Designing a minibinder for a Vibrio peptidyl-prolyl cis-trans isomerase

A site that mixes backbone hydrogen-bonding groups, greasy side chains and charges poses a chemical problem: a binder has to displace water while making up for the polar interactions that water provided. Here the site belongs to a Vibrio peptidyl-prolyl cis-trans isomerase, and the binder has 74 residues. All structures and changes in binding are computed rather than measured.

Target sequence: MKVHYHGELLDGTVFDSSVERGEPISFGLNQVIKGWQEGVQLMVVGEKTRFYIPSNLGYGKNGTGPIPPSAVLIFDVELLAIE

Starting binder: QNLPRRREIFILNLSPEDIIDENGKFDIKAAKSAVQIMKIGRENPYVKEQIEKLKEEFKKKSLEPLEEFLKLLQ

Predicted complex (target, then binder):
């Protein structure tokens, strides 16, 4: 899948954004968090969707980098292509 | 071509194993994030459906009642 995405914490902290970098990214489903795997299957090409992902379907109790432990993730995802 | 509409999807396709630890006790940190999403999306039909499905799984496995846990996180 080829996407543009923008990820925020509930407090509005941006932790990752292809939109801010200006370049879409291609991912395999096996490369993304479980919350994305569940959410993207509901999308069609051309859709833009906001996902609310609980921590156990994201980065869990440990977090990663800018994502604190047990964080809810908000992703805006635009599905550009299925490859 | 239809103009895409932004929609919200609340990811709550959870099983009891996603919320409880290996001893069958609620993992409060993991469950807290799910409760936050349930509150944000409380009027969403999918969220309501997922909550009911999860309640039934807790009953089927003779686990603690999920609704009592949700009250404690208010």
């Amino acid at each position: 899948m080829k996407v543009h995405y923008h990820g925020e914490l509930l407090d509005g902290t941006v932790f990752d954004s292809s939109v801010e970098r200006g370049e879409p990214i291609s991912f395999g489903l096996n490369q993304v968090i479980k919350g994305w795997q569940e959410g993207v299957q509901l999308m069609v090409v051309g859709e833009k969707t906001r996902f609310y992902i609980p921590s156990n379907l994201g980065y869990g109790k440990n977090g990663t980098g800018p994502i604190p432990p047990s964080a809810v993730l908000i992703f805006d995802v635009e599905l550009l292509a299925i490859e | 071509q239809n103009l895409p509409r932004r929609r919200e999807i609340f990811i709550l396709n959870l099983s009891p194993e996603d919320i409880i630890d290996e001893n069958g006790k609620f993992d409060i940190k993991a469950a807290k994030s799910a409760v936050q999403i349930m509150k944000i999306g409380r009027e969403n039909p999918y969220v309501k459906e997922q909550i009911e499905k999860l309640k039934e799984e807790f009953k089927k496995k003779s686990l603690e009642p999920l609704e009592e846990f949700l009250k404690l996180l208010q």

The binder pairs its first strand with target residues K48 to Y52 and lays its first helix alongside. Each step makes substitutions in the best design so far.

What follows from R6->K, E8->W and L14->I? Binder R6 forms a salt bridge with target D76 and lies against target R50, E8 hydrogen-bonds to target Y52, and loop residue L14 touches target L57. Predicted affinity decreases. The lysine only grazes target K48, the tryptophan covers R50 and Y52 without a hydrogen bond, and the isoleucine still meets L57. The lost polar contacts may outweigh those gained elsewhere.

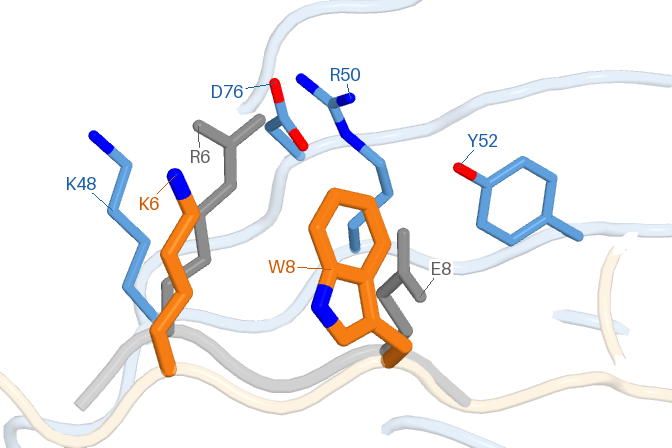
R6->K and E8->W near target K48, R50, Y52 and D76, with old side chains gray, new ones orange and target residues blue. Each close-up shows one of several predicted models, with close polar atoms joined by dashes; the text counts only contacts that most of the models share.

How does the starting design respond to E8->H and A30->D? E8 bonds to target Y52, and A30, in the first helix, brushes target S55 and N56. The pair is predicted to be harmless, with no clear gain, and is not kept. Histidine preserves the Y52 hydrogen bond and reaches target R50, while aspartate bonds to S55. Position 8 apparently need not be acidic.

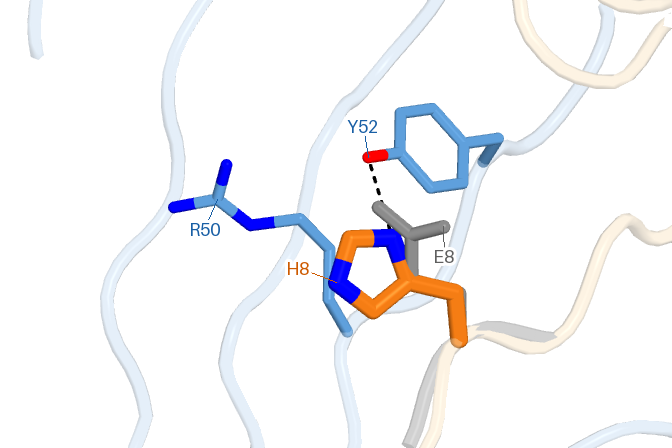
E8->H beside target R50 and Y52.

What about I9->N with S33->N? Strand residue I9 nestles against target L42, T49 and F51, and helix residue S33 hydrogen-bonds to the side chain and backbone of target S55. Computed binding goes down sharply. The binder cannot be placed reliably, so its new contacts are unknown. A polar amide may suit the greasy patch poorly, and a longer residue may crowd S55.

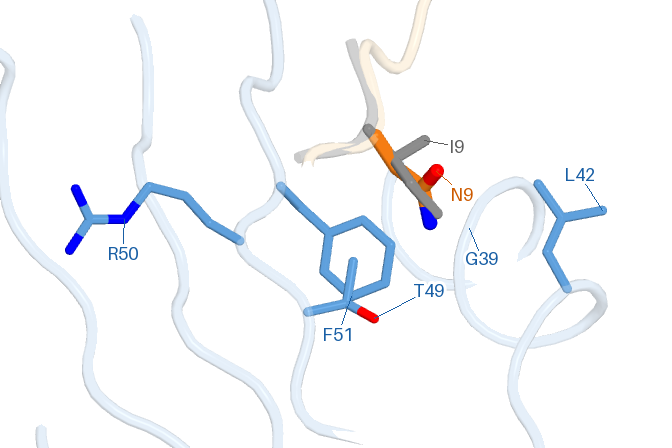
I9->N with target L42, T49, R50 and F51.

What happens when the helix takes S33->W, Q36->F and I37->V? S33 bonds to target S55, Q36 rests on target L10 and V72, and I37 touches target Y52, I53, P54 and V72. This is expected to be a much weaker binder. No trustworthy arrangement emerges. Adding bulky rings while shortening residue 37 plausibly spoils the helix's fit.

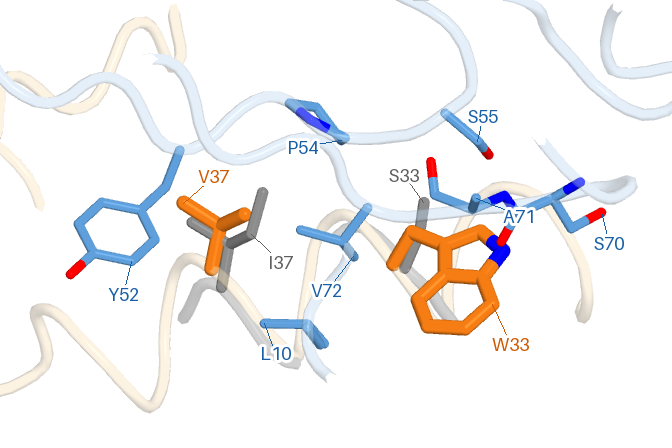
S33->W and I37->V, laid onto the earlier design's pose, near target Y52, P54, S55 and V72.

How does I9->N fare alongside N13->G? I9 sits on the patch around target F51, and loop residue N13 touches target E38. The pair is expected to reduce affinity. N9 touches only target Y52, losing the patch and its backbone pairing, while glycine makes scant contact. Binder R6 and R7 also lose polar contacts, suggesting that isoleucine helps seat the strand.

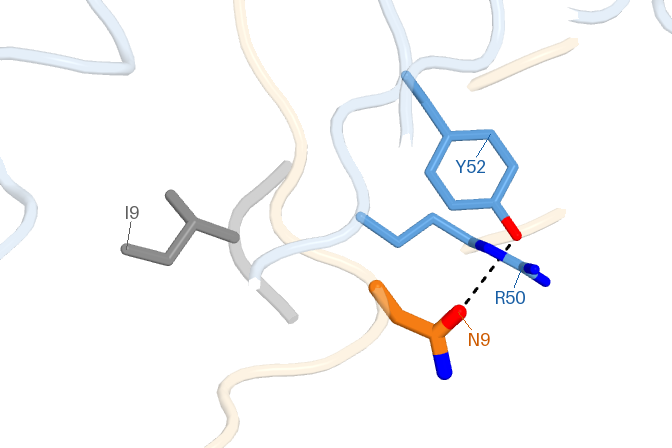
I9->N near target R50 and Y52, with the old binder laid onto the new pose.

What do I19->F, A30->H and Q50->R do together? A30 skims target S55 and N56, while loop residue I19 and second-helix residue Q50 have no lasting contact. Predicted affinity increases greatly, and all three are carried forward. H30 lies against target K61, as does binder K29, and binder D27 forms a salt bridge with that target lysine. Binder L14 also reaches target P54. This wider interface may explain the gain, but binder F19 and R50, still without steady contacts, could contribute through the fold.

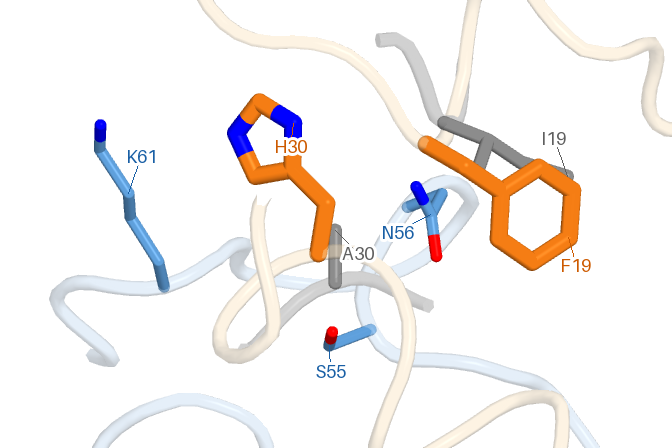
A30->H and I19->F, with target S55, N56 and K61.

On this new background, what comes of I9->N with N13->E? I9 still contacts target L42, T49 and F51, while N13 only brushes target E38 and L57. Computed binding goes down. N9 keeps its backbone pairing and F51 but loses L42 and T49, and E13 hardly meets E38. Pairing alone seems not to replace hydrophobic packing.

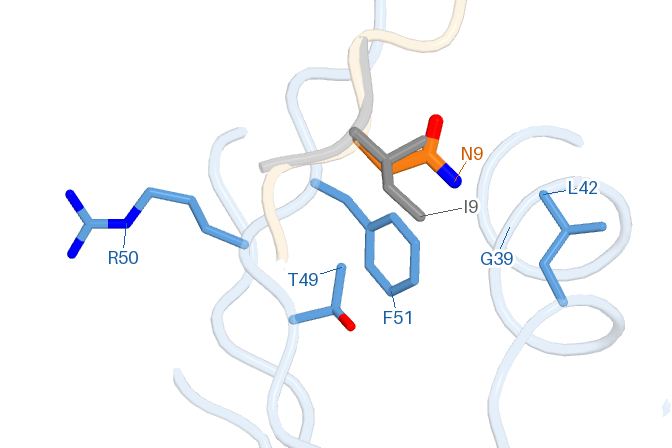
I9->N among target G39, L42, T49, R50 and F51.

What is the effect of S33->G and Q36->V? S33 touches target P54 and bonds to target S55, and Q36 spans target L10 and V72. The substitutions are predicted to be very harmful. Glycine merely grazes V72, valine keeps only L10, and binder K29 loses its hold on the target. Missing hydrogen bonds probably matter, and both new residues are relatively poor helix formers.

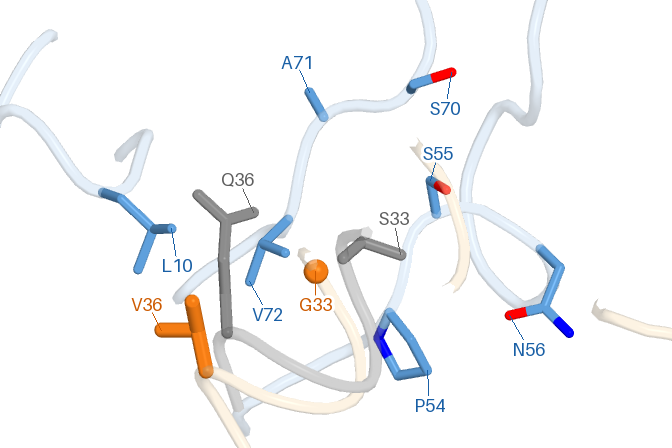
S33->G and Q36->V near target L10, P54, S55 and V72.

Where do R7->K, E8->W and N13->A lead? Strand residue R7 forms a salt bridge with target E47 and bonds to the backbone of target L42. E8 bonds to target Y52, and N13 lightly touches target E38. Predicted affinity decreases steeply. Lysine keeps the salt bridge but not the L42 bond, tryptophan leaves Y52 for target R50, and alanine makes little contact. Tryptophan again removes the Y52 hydrogen bond, a possible cause that this step does not isolate.

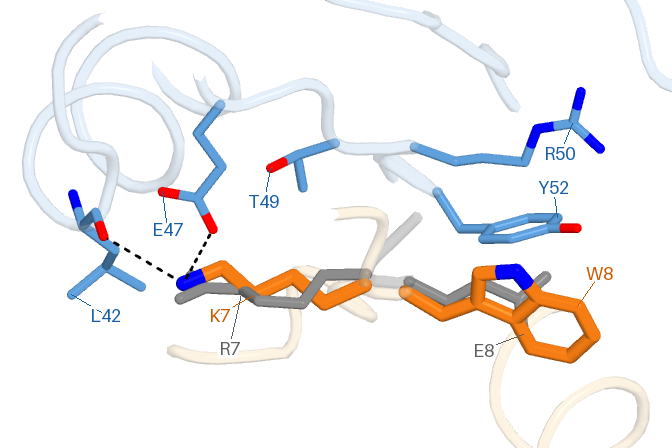
R7->K and E8->W with target L42, E47, R50 and Y52.

What results from N13->F, H30->A and S33->I? N13 skims target E38 and L57, H30 leans on target K61, and S33 bonds to target S55. The variant is expected to be a far weaker binder. Phenylalanine reaches target P54 and N56, alanine has no steady partner, and isoleucine touches only P54. Losing the S55 bonds is a likely cost, as with glycine.

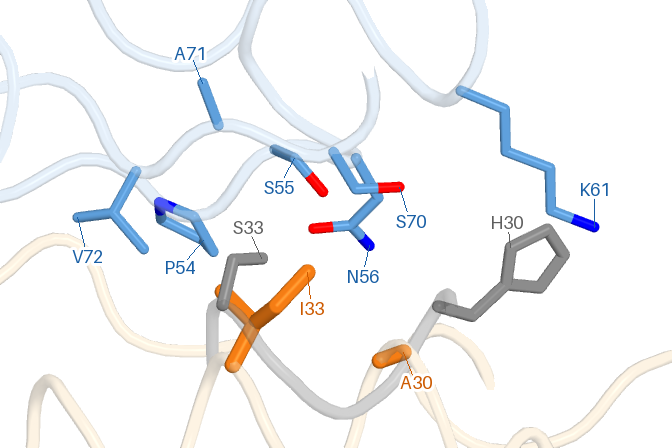
S33->I and H30->A near target P54, S55, N56 and K61.

How do F10->L and L14->V play out? Strand residue F10 lies on target Y52, and L14 covers target P54, N56 and L57. Computed binding goes down a long way. The new leucine still meets Y52, but valine retains only L57. Both side chains are smaller and probably bury less surface.

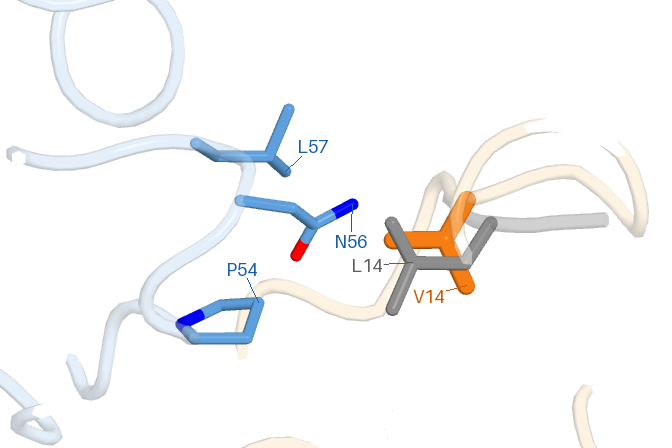
L14->V beside target P54, N56 and L57.

What changes with R7->N and H30->Y? R7 engages target L42, E47 and T49, and H30 touches target K61. Predicted affinity stays about the same, and neither substitution is kept. Asparagine hydrogen-bonds to E47 and still touches T49, while tyrosine bonds to K61 and, through its backbone, to target N56. These bonds may offset the salt bridges lost at binder positions 7 and 27.

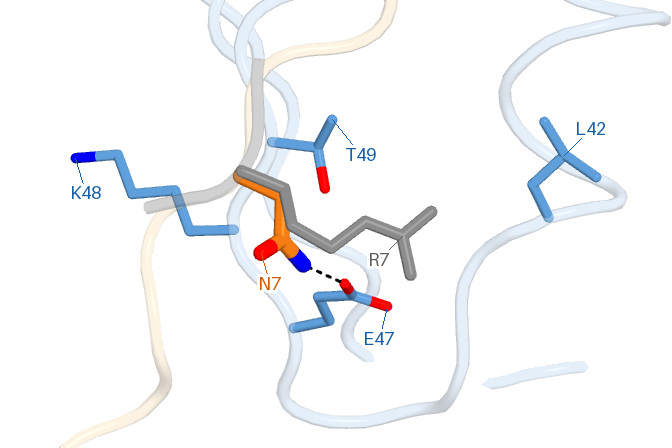
R7->N with target L42, E47, K48 and T49.

What of F10->W and I40->M, where the old strand and helix residues both rest on target Y52? The pair is expected to reduce affinity. Both new side chains still touch Y52, and methionine also reaches target L10. The contacts offer no clear explanation.

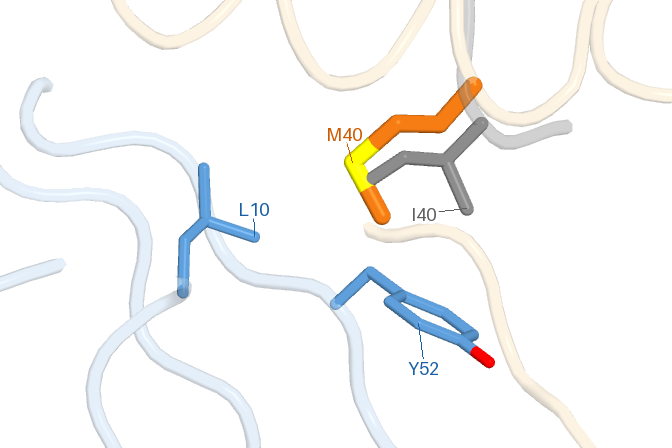
I40->M near target L10 and Y52.

What do I11->L and H30->A bring? Just past the strand, I11 touches target E38 and F51 through P54, while H30 meets target K61. Computed binding goes up, and both substitutions enter the best design so far. Leucine contacts target F51 and I53 and keeps the backbone pairing with target Y52, while alanine only skims the surface. The sparser contacts do not explain the gain, though leucine's shape may fit better. Histidine at position 30 appears dispensable.

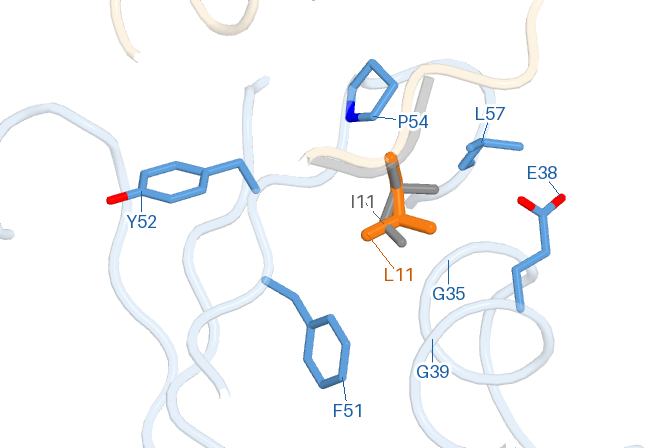
I11->L among target G35, E38, F51, Y52 and P54.

What happens with K61->Y and L63->S? The binder's own K61, in a loop, and L63, in its third helix, make no lasting target contact. The pair is predicted to be helpful and is carried forward. Neither new residue settles on the target, but binder K29 regains target K61 and S70, and binder L14 meets target N56. The effect may be indirect, through the binder's fold.

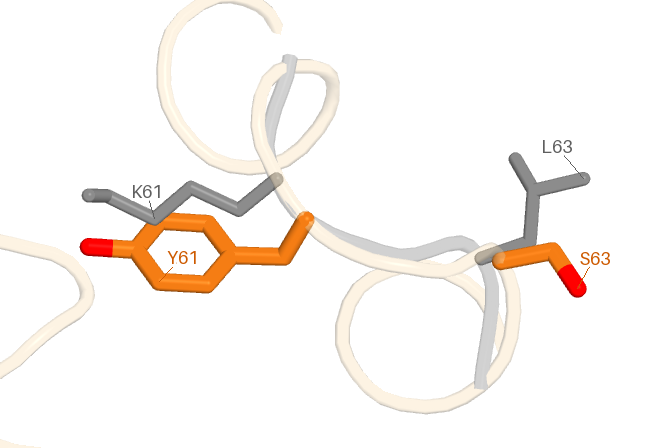
K61->Y and L63->S on the binder, with no target residue close enough to draw.

How does the design respond to L14->Q and A34->V? L14 covers target P54, N56 and L57, and helix residue A34 grazes P54 and N56. Predicted affinity decreases. Glutamine hydrogen-bonds to N56 but gives up the packing, valine touches P54, and binder D18 and A30 lose their backbone bonds to N56. A new polar bond seems a poor trade for leucine's nonpolar cover.

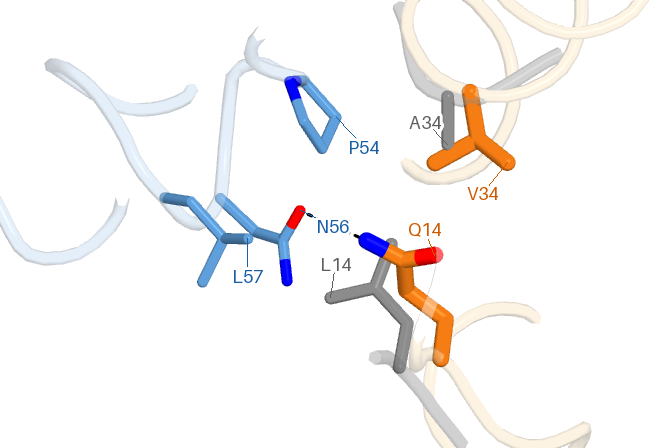
L14->Q and A34->V beside target P54, N56 and L57.

The best design overall carries I11->L, I19->F, Q50->R, K61->Y and L63->S, and is expected to be a much stronger binder than the start.

Final binder: QNLPRRREIFLLNLSPEDFIDENGKFDIKAAKSAVQIMKIGRENPYVKERIEKLKEEFKKYSSEPLEEFLKLLQ

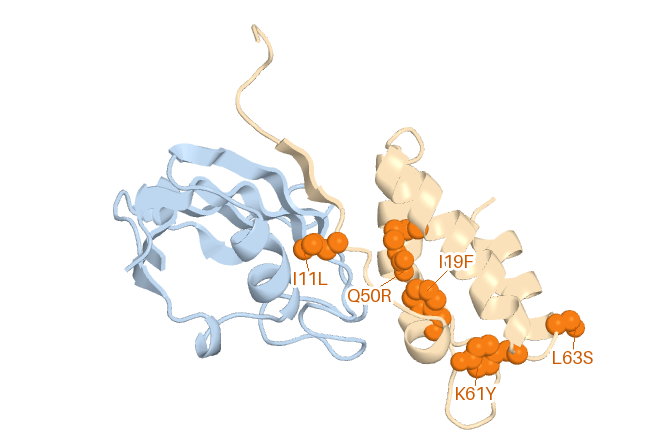
The whole final complex, with the target pale blue, the binder pale orange and side chains that differ from the start as orange spheres.

For this target, the predictions favor a binder strand paired with target K48, R50 and Y52, backed by well-fitted hydrophobic side chains. These are isoleucine at binder position 9 against target L42, T49 and F51, leucine at 11 against target F51 and I53, and leucine at 14 over target P54 and L57. Around target Y52, they favor binder F10, I37 and I40, with a hydrogen-bonding residue at 8. On the helix, they favor serine at 33 bonded to target S55 and glutamine at 36 against target L10 and V72.

Binder positions 7 and 30 appear more tolerant, and positions outside the interface may contribute too. Although the substitutions come in groups, the predictions argue against asparagine at 9, tryptophan at 8, resizing F10, and replacing L14 or S33.